# Fitting a minibinder to a mycobacterial thioesterase

The surface we are looking at belongs to a thioesterase from Mycobacteriales. It takes in the exposed edge of a β-sheet, the helices beside that edge, and a largely hydrophobic patch on the face of the sheet. The starting design, a 71-residue minibinder, covered it with two strands, two helices and a trailing loop.

Target sequence: MAGLANDGYAFTATVPVRWSDMDAFGHVNHARMVTLMEEARIEWLLSAGEEYQPLIKSAMIVHVDIRYQAQLRHDDSPLRIGMWIKGFRSVDFTIGYEIRAAGPAAQQTKPACVASTQMAVVDIEAHSLRRLTPTEKNYLRQWSRDAAPRSEGS

Starting binder: QAYELVNGKGGPWLRYEPTGPQDFSRDAHWFIREGGLTPEEYWEFRNRIVAEVRAKYGEPDDDAPDYEDDQ

Predicted complex (target, then binder):
């Protein structure tokens, strides 16, 4: 299974929750969750090596959706955030996220949060949307859950 | 307020809806600090890109993201 780990994620980050992430009720603030996802996403994309930095630095968030299925607290820290490519088109790709508590008492089998980010691919110097290159598409396929490299599927 | 909480099927949702340069996600760093754009230039650029993407692919779906409940 090229590009995906045994758990079905292209990358899994371990991200600490900070006290400053809490709301007045002791739960991770909904908007602060986006910043924890950013930490995980950036860690993943930088791990991909220098040849993929043009894609990373050309990807612009167009849309974010987060579904909150359970509340998270500081003592649920750290979070494990599993990520993969849900799909891509000519000028965009969508990252999937599953977020779980990974603290000492964690026993969850379902994510506390499920999310996606739609990323547009741009050319910064031309100030324009651009198409994914064949190399970039191959990279994204390796991180997709349905990426079976058979002749009928390629 | 870059993010809007929306109630819907399966619980509350958060959407990314920035209203100006002050609302950028940290991903804007690639464009401002490293890409050479001012925050205002980035804002204008982003607005054009969002409009083009939505013209090409339509508006984003308001439903819950796909996930596997029972694997």

Every structure and binding outcome here was predicted by computer, not measured. Each variant carried a single change and was compared with the best design up to that point, which I will call the reference.

## The helices and the trailing loop

When G35H went into the binder's first helix, predicted affinity for the target rose. Glycine had only grazed the target's I124, whereas histidine lay against both I124 and K57 and hydrogen-bonded to the K57 backbone. The new side chain probably filled room that glycine had left empty. This variant became the reference.

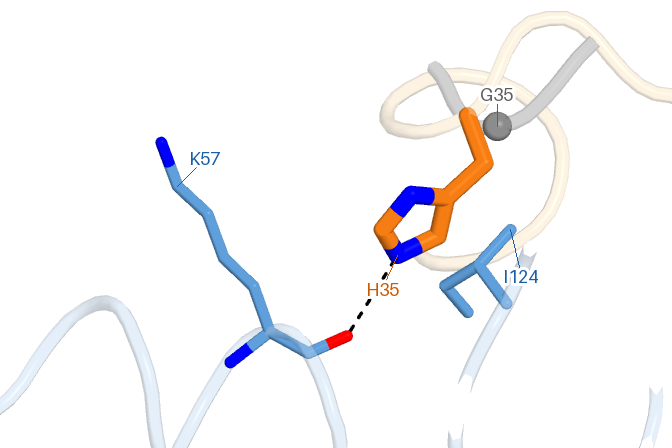
G35H beside target K57 and I124, with the old side chain in gray, the new one in orange and target residues in blue. These views use one predicted model apiece and draw its polar contacts as dashes; the text goes by what most predictions agree on, which may be fewer bonds.

The Y67I variant's modelled grip was no tighter or looser than before. In the trailing loop, tyrosine had rested on the target's G87, F88 and R89 and hydrogen-bonded to T94, while isoleucine found no lasting partner. The contacts do not explain why that loss was tolerated. The reference kept Y67.

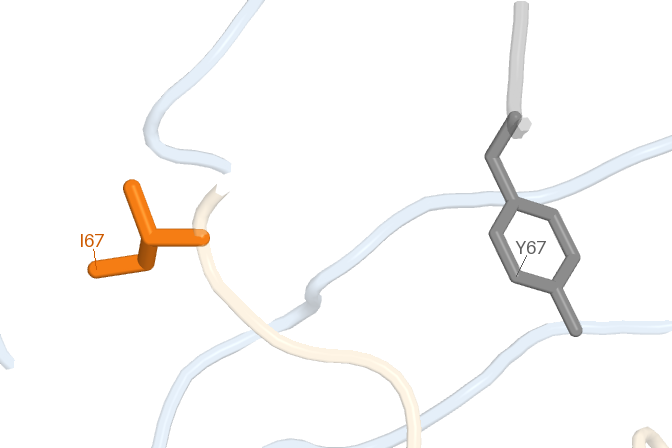
Y67I, with the old binder laid onto the new pose and no target residue close enough to draw.

Taking on R46N in the second helix brought essentially no change in predicted binding. Arginine had leaned on the target's M60 and hydrogen-bonded to the backbone of I61 and V62. The shorter asparagine still reached the I61 backbone, which may have been enough. The change was not carried forward.

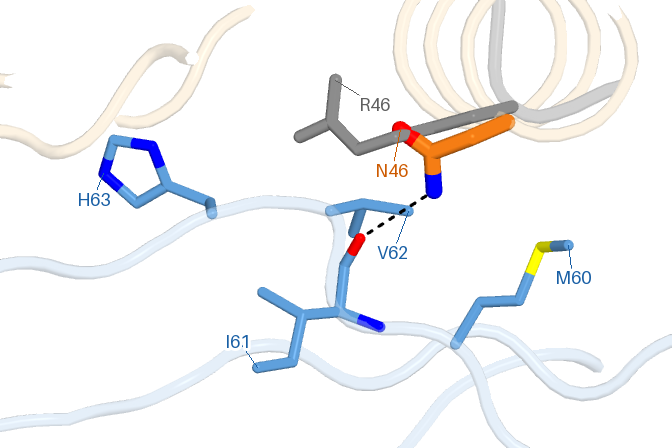
R46N with target M60, I61, V62 and H63.

With R48W in the same helix, computed affinity held, and the reference stayed as it was. Arginine had only brushed the target's H127; tryptophan settled against it and made a hydrogen bond to its backbone. Extra contact with that histidine apparently added little.

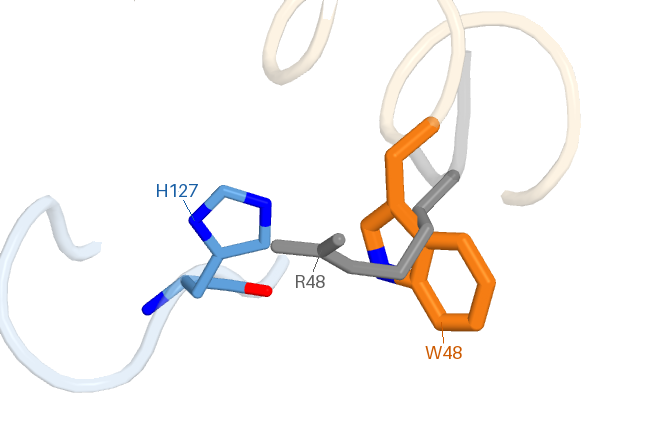
R48W next to target H127.

The D27H variant was predicted to grip about as firmly as the reference and was set aside. On the first helix, aspartate had formed a salt bridge with the target's R41, but sat near the like charge of E38. Histidine removed that repulsion, hydrogen-bonded to R41 and still touched target I61, so gain and loss may have cancelled.

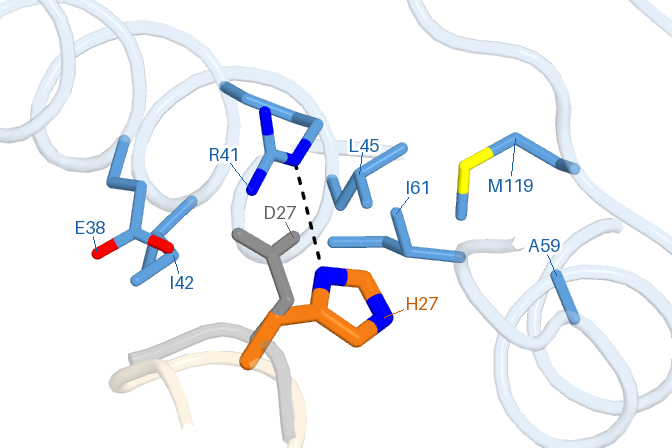
D27H among target residues including E38, R41 and I61.

Giving the binder Y42A resulted in weaker predicted binding. From the second helix, tyrosine had covered the target's M60, and alanine was too short to keep any steady contact. The first helix also lost some packing against target K57 and A59, suggesting that the ring both buried the methionine and helped seat the neighbouring helix. The tyrosine stayed.

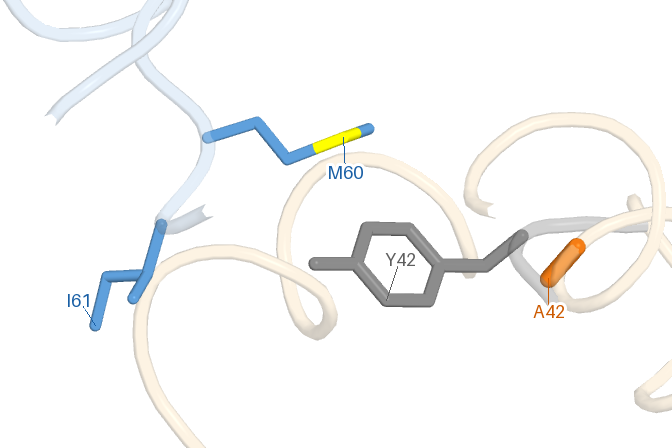
Y42A with target M60 and I61.

When D27W went in, predicted affinity rose. Tryptophan gave up aspartate's salt bridge, but nestled among the target's R41, I42, L45, L46, I56, I61 and M119 and hydrogen-bonded to the backbone of A59. Recall that histidine had also removed the negative charge, with no benefit. The likely gain therefore came from filling a hydrophobic pocket between the target's helices and sheet, which the smaller side chains had hardly entered. W27 joined H35 in the reference.

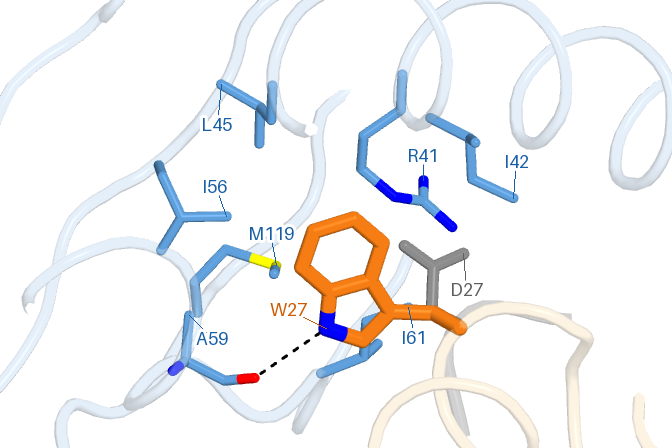
D27W with target R41, I42, L45, I56, A59, I61 and M119.

## The sheet edge and nearby loops

The D62P variant's modelled grip was tighter than before. Aspartate, in the trailing loop, had made no steady contact, while proline sat against the target's D65. Around it, binder D63 gained a salt bridge to target R67, the binder's G11 backbone hydrogen-bonded to that same arginine, and binder W13 reached target V114. Proline may have stiffened the loop in a useful shape, and removing an acid near target D65 may also have helped. The reference now carried P62 as well.

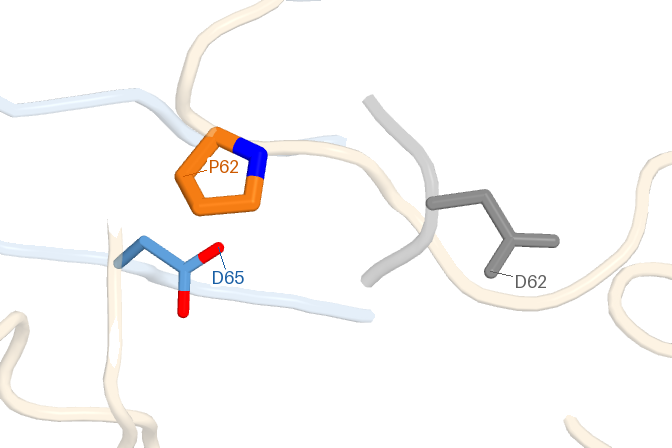
D62P beside target D65, with the old binder laid onto the new pose.

Taking on Y16W in the second strand left predicted binding where it was. Both residues touched the target's V64 and paired with it backbone to backbone, and tryptophan also reached V34. The strand pairing probably mattered more than ring size. The reference kept tyrosine.

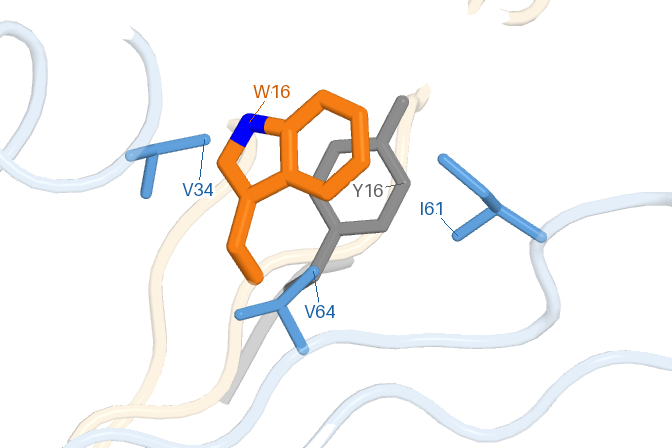
Y16W with target V34, I61 and V64.

With D63S in the trailing loop, computed affinity held. Target R67 lost both its salt bridge to this position and its hydrogen bond to binder G11, while the backbone of binder A64 found target K86. Either the new bond compensated or the old ones were worth little. D63 remained in place.

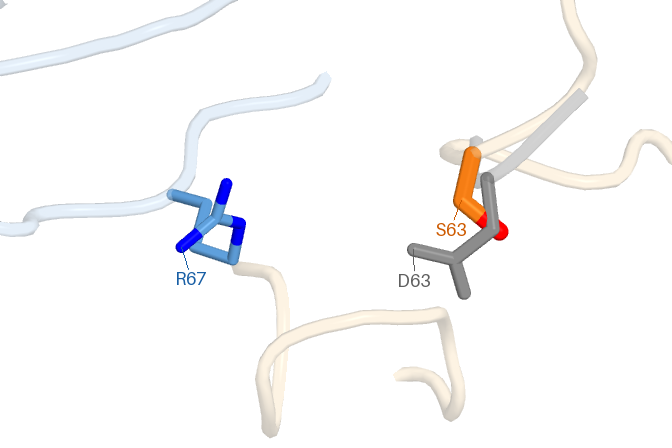
D63S near target R67.

The G10N variant's predicted hold was neither firmer nor weaker, so glycine stayed. In the loop between the binder's strands, it had scarcely met the target's R67. With asparagine there, the backbone hydrogen-bonded to that arginine, but such a bond competes with water and may have yielded little.

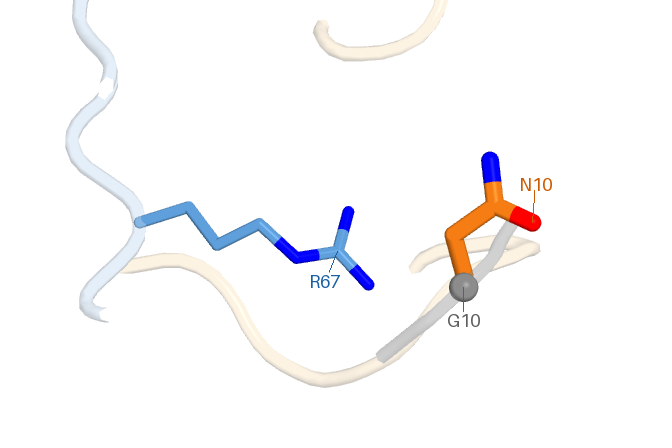
G10N near target R67.

## The face of the sheet and its margins

Giving the second helix F45Y made no real difference to predicted binding. Tyrosine preserved phenylalanine's contacts with the target's M60, V122 and H127 and added a hydrogen bond to the D123 backbone. The hydroxyl seemed to fit without contributing much, and it was not kept.

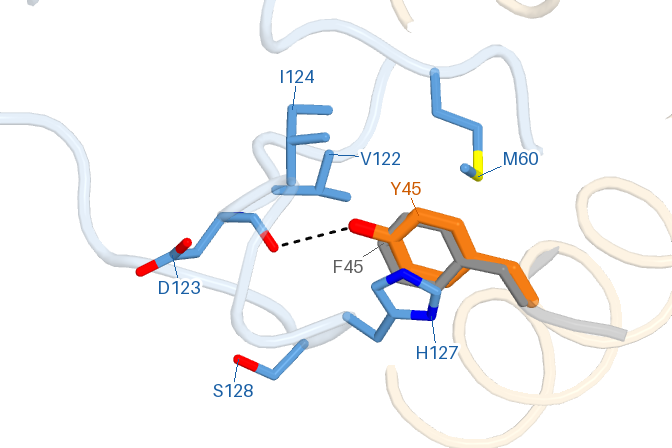
F45Y among target residues including M60, V122, D123 and H127.

When A51D went into that helix, expected affinity held steady. Neither alanine nor aspartate made lasting contact with the target, which probably explains why a new charge passed unnoticed. The reference was unchanged.

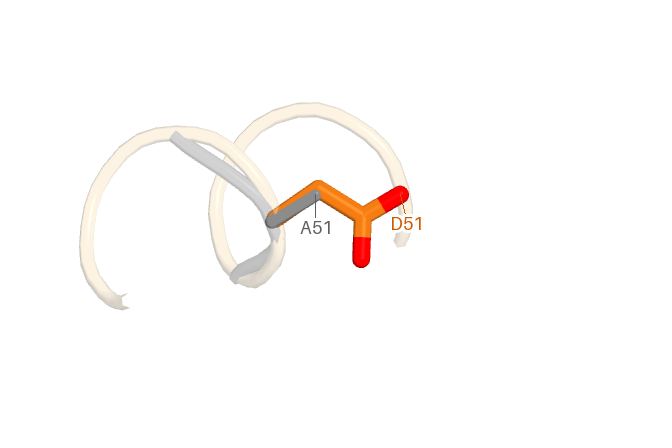
A51D, with no target residue close enough to draw.

The F31Y variant's modelled grip was looser than before. From the first helix, phenylalanine had pressed into the target's A59, M60, V122 and I124. Tyrosine kept only I124 of these and turned to hydrogen-bond with H127, while binder W27 lost touch with target I42, L45 and I56. Here a hydroxyl seems to have drawn the ring out of a nonpolar site and disturbed the pocket next door. F31 was retained.

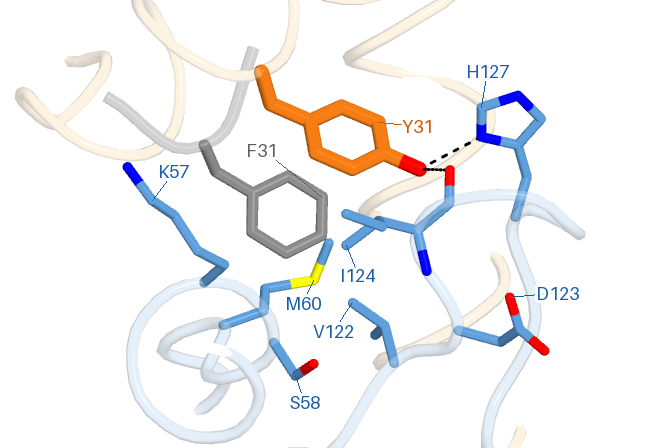
F31Y among target residues including M60, V122, I124 and H127.

Taking on V53F in the second helix weakened predicted binding. Valine had fitted against the target's L129, whereas phenylalanine reached V62, D92, Q118 and A120 instead. Meanwhile, binder G11, R48 and Y57 lost hydrogen bonds to target R67, the H127 backbone and the S90 backbone, respectively. The ring touched more of the target, but its bulk probably nudged the binder out of position. Valine stayed.

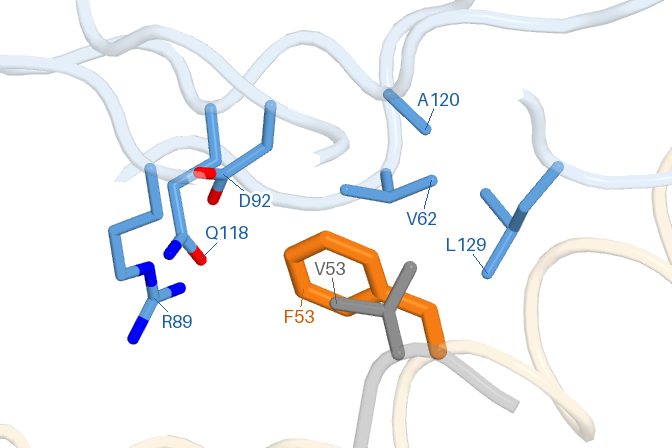
V53F with target V62, R89, D92, Q118, A120 and L129.

With E52D next door, computed affinity held. Both acids lay against the target's L129, so shortening the side chain preserved the contact as well as the charge. The reference kept glutamate.

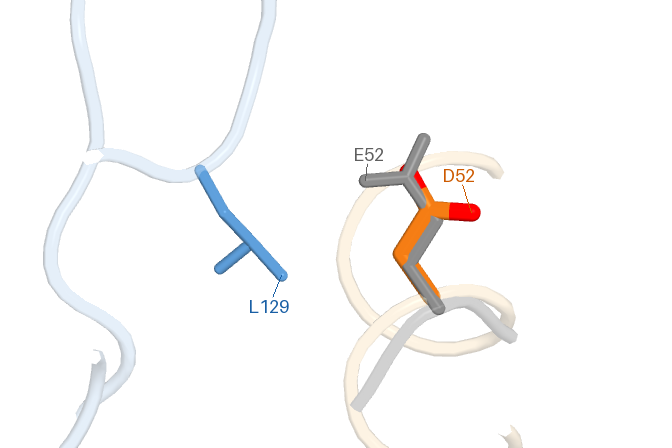
E52D beside target L129.

The F45I variant was predicted to grip much as the reference did, and was not adopted. Isoleucine gave up the target's M60 and V122, kept H127 and picked up I124, which binder L37 now touched too. Together with the tyrosine result, this suggested that the position accepted several shapes of largely hydrophobic side chain.

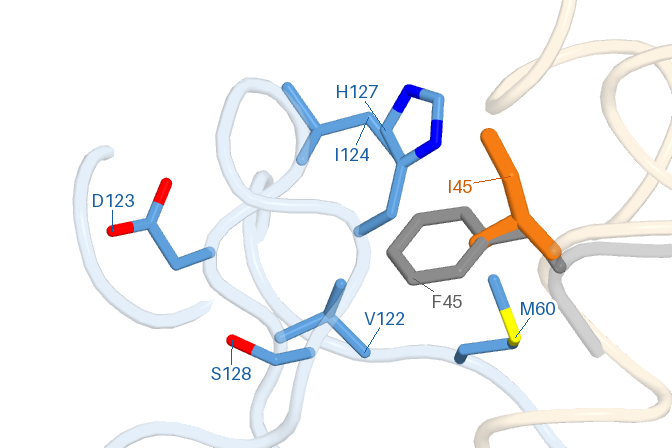
F45I among target residues including M60, V122, I124 and H127.

Giving the trailing loop P60S left predicted binding about the same. Proline had rested against the target's H63; serine hydrogen-bonded to it instead, and the backbone of binder A64 gained a bond to target K86. It looked like an even trade, and proline stayed.

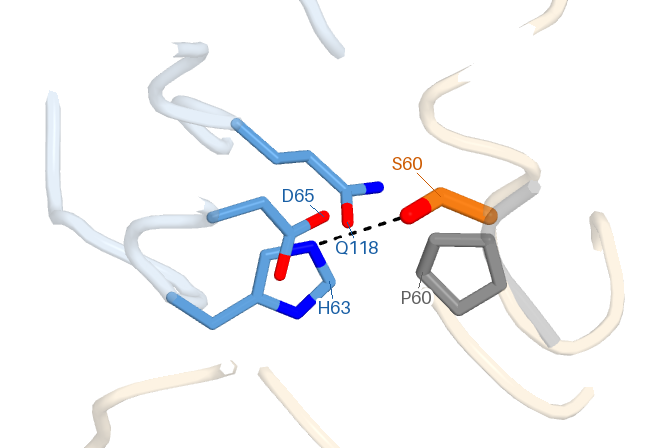
P60S with target H63, D65 and Q118.

## The interface as a whole

The best design overall combined G35H, D27W and D62P. It ranked far above the start in predicted binding, and its interface was modelled with confidence.

Final binder: QAYELVNGKGGPWLRYEPTGPQDFSRWAHWFIREHGLTPEEYWEFRNRIVAEVRAKYGEPDPDAPDYEDDQ

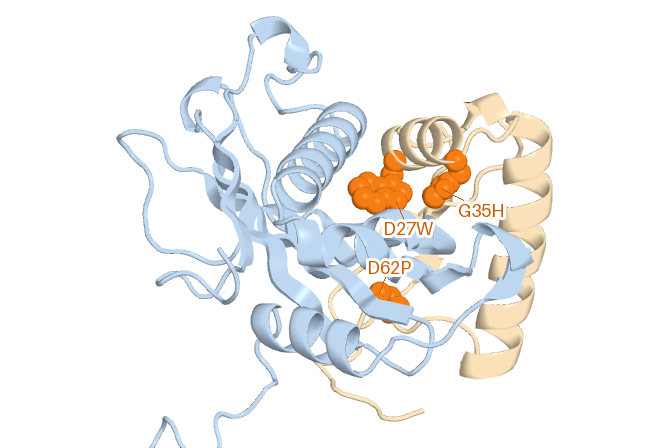
The final complex, with the target in pale blue, the binder in pale orange and the side chains that differ from the start as orange spheres.

So what did this target want from a binder? On the first helix, the predictions favored tryptophan at 27, large enough to fill the pocket lined by target I42, L45, I56, I61 and M119. Beside it they favored a plain phenylalanine at 31 against target M60 and V122, and histidine over glycine at 35 to reach target K57 and I124. On the second helix, they favored tyrosine at 42 to cover target M60 and a compact valine at 53 against target L129.

Along the sheet edge, binder L14 and Y16 paired with the backbone of target I66 and V64, although no variant tested the loss of that pairing. In the adjacent loop, the predictions favored proline over aspartate at 62. Binder positions 10, 16, 45, 46, 48, 51, 52, 60, 63 and 67 tolerated the substitutions tried, and an added hydrogen bond was no guarantee of a gain.

The predictions argued against stripping the ring from binder position 42, adding a hydroxyl at 31 and crowding 53 with an aromatic. They favored filling the target's open hydrophobic space while leaving those close-fitting side chains as they were.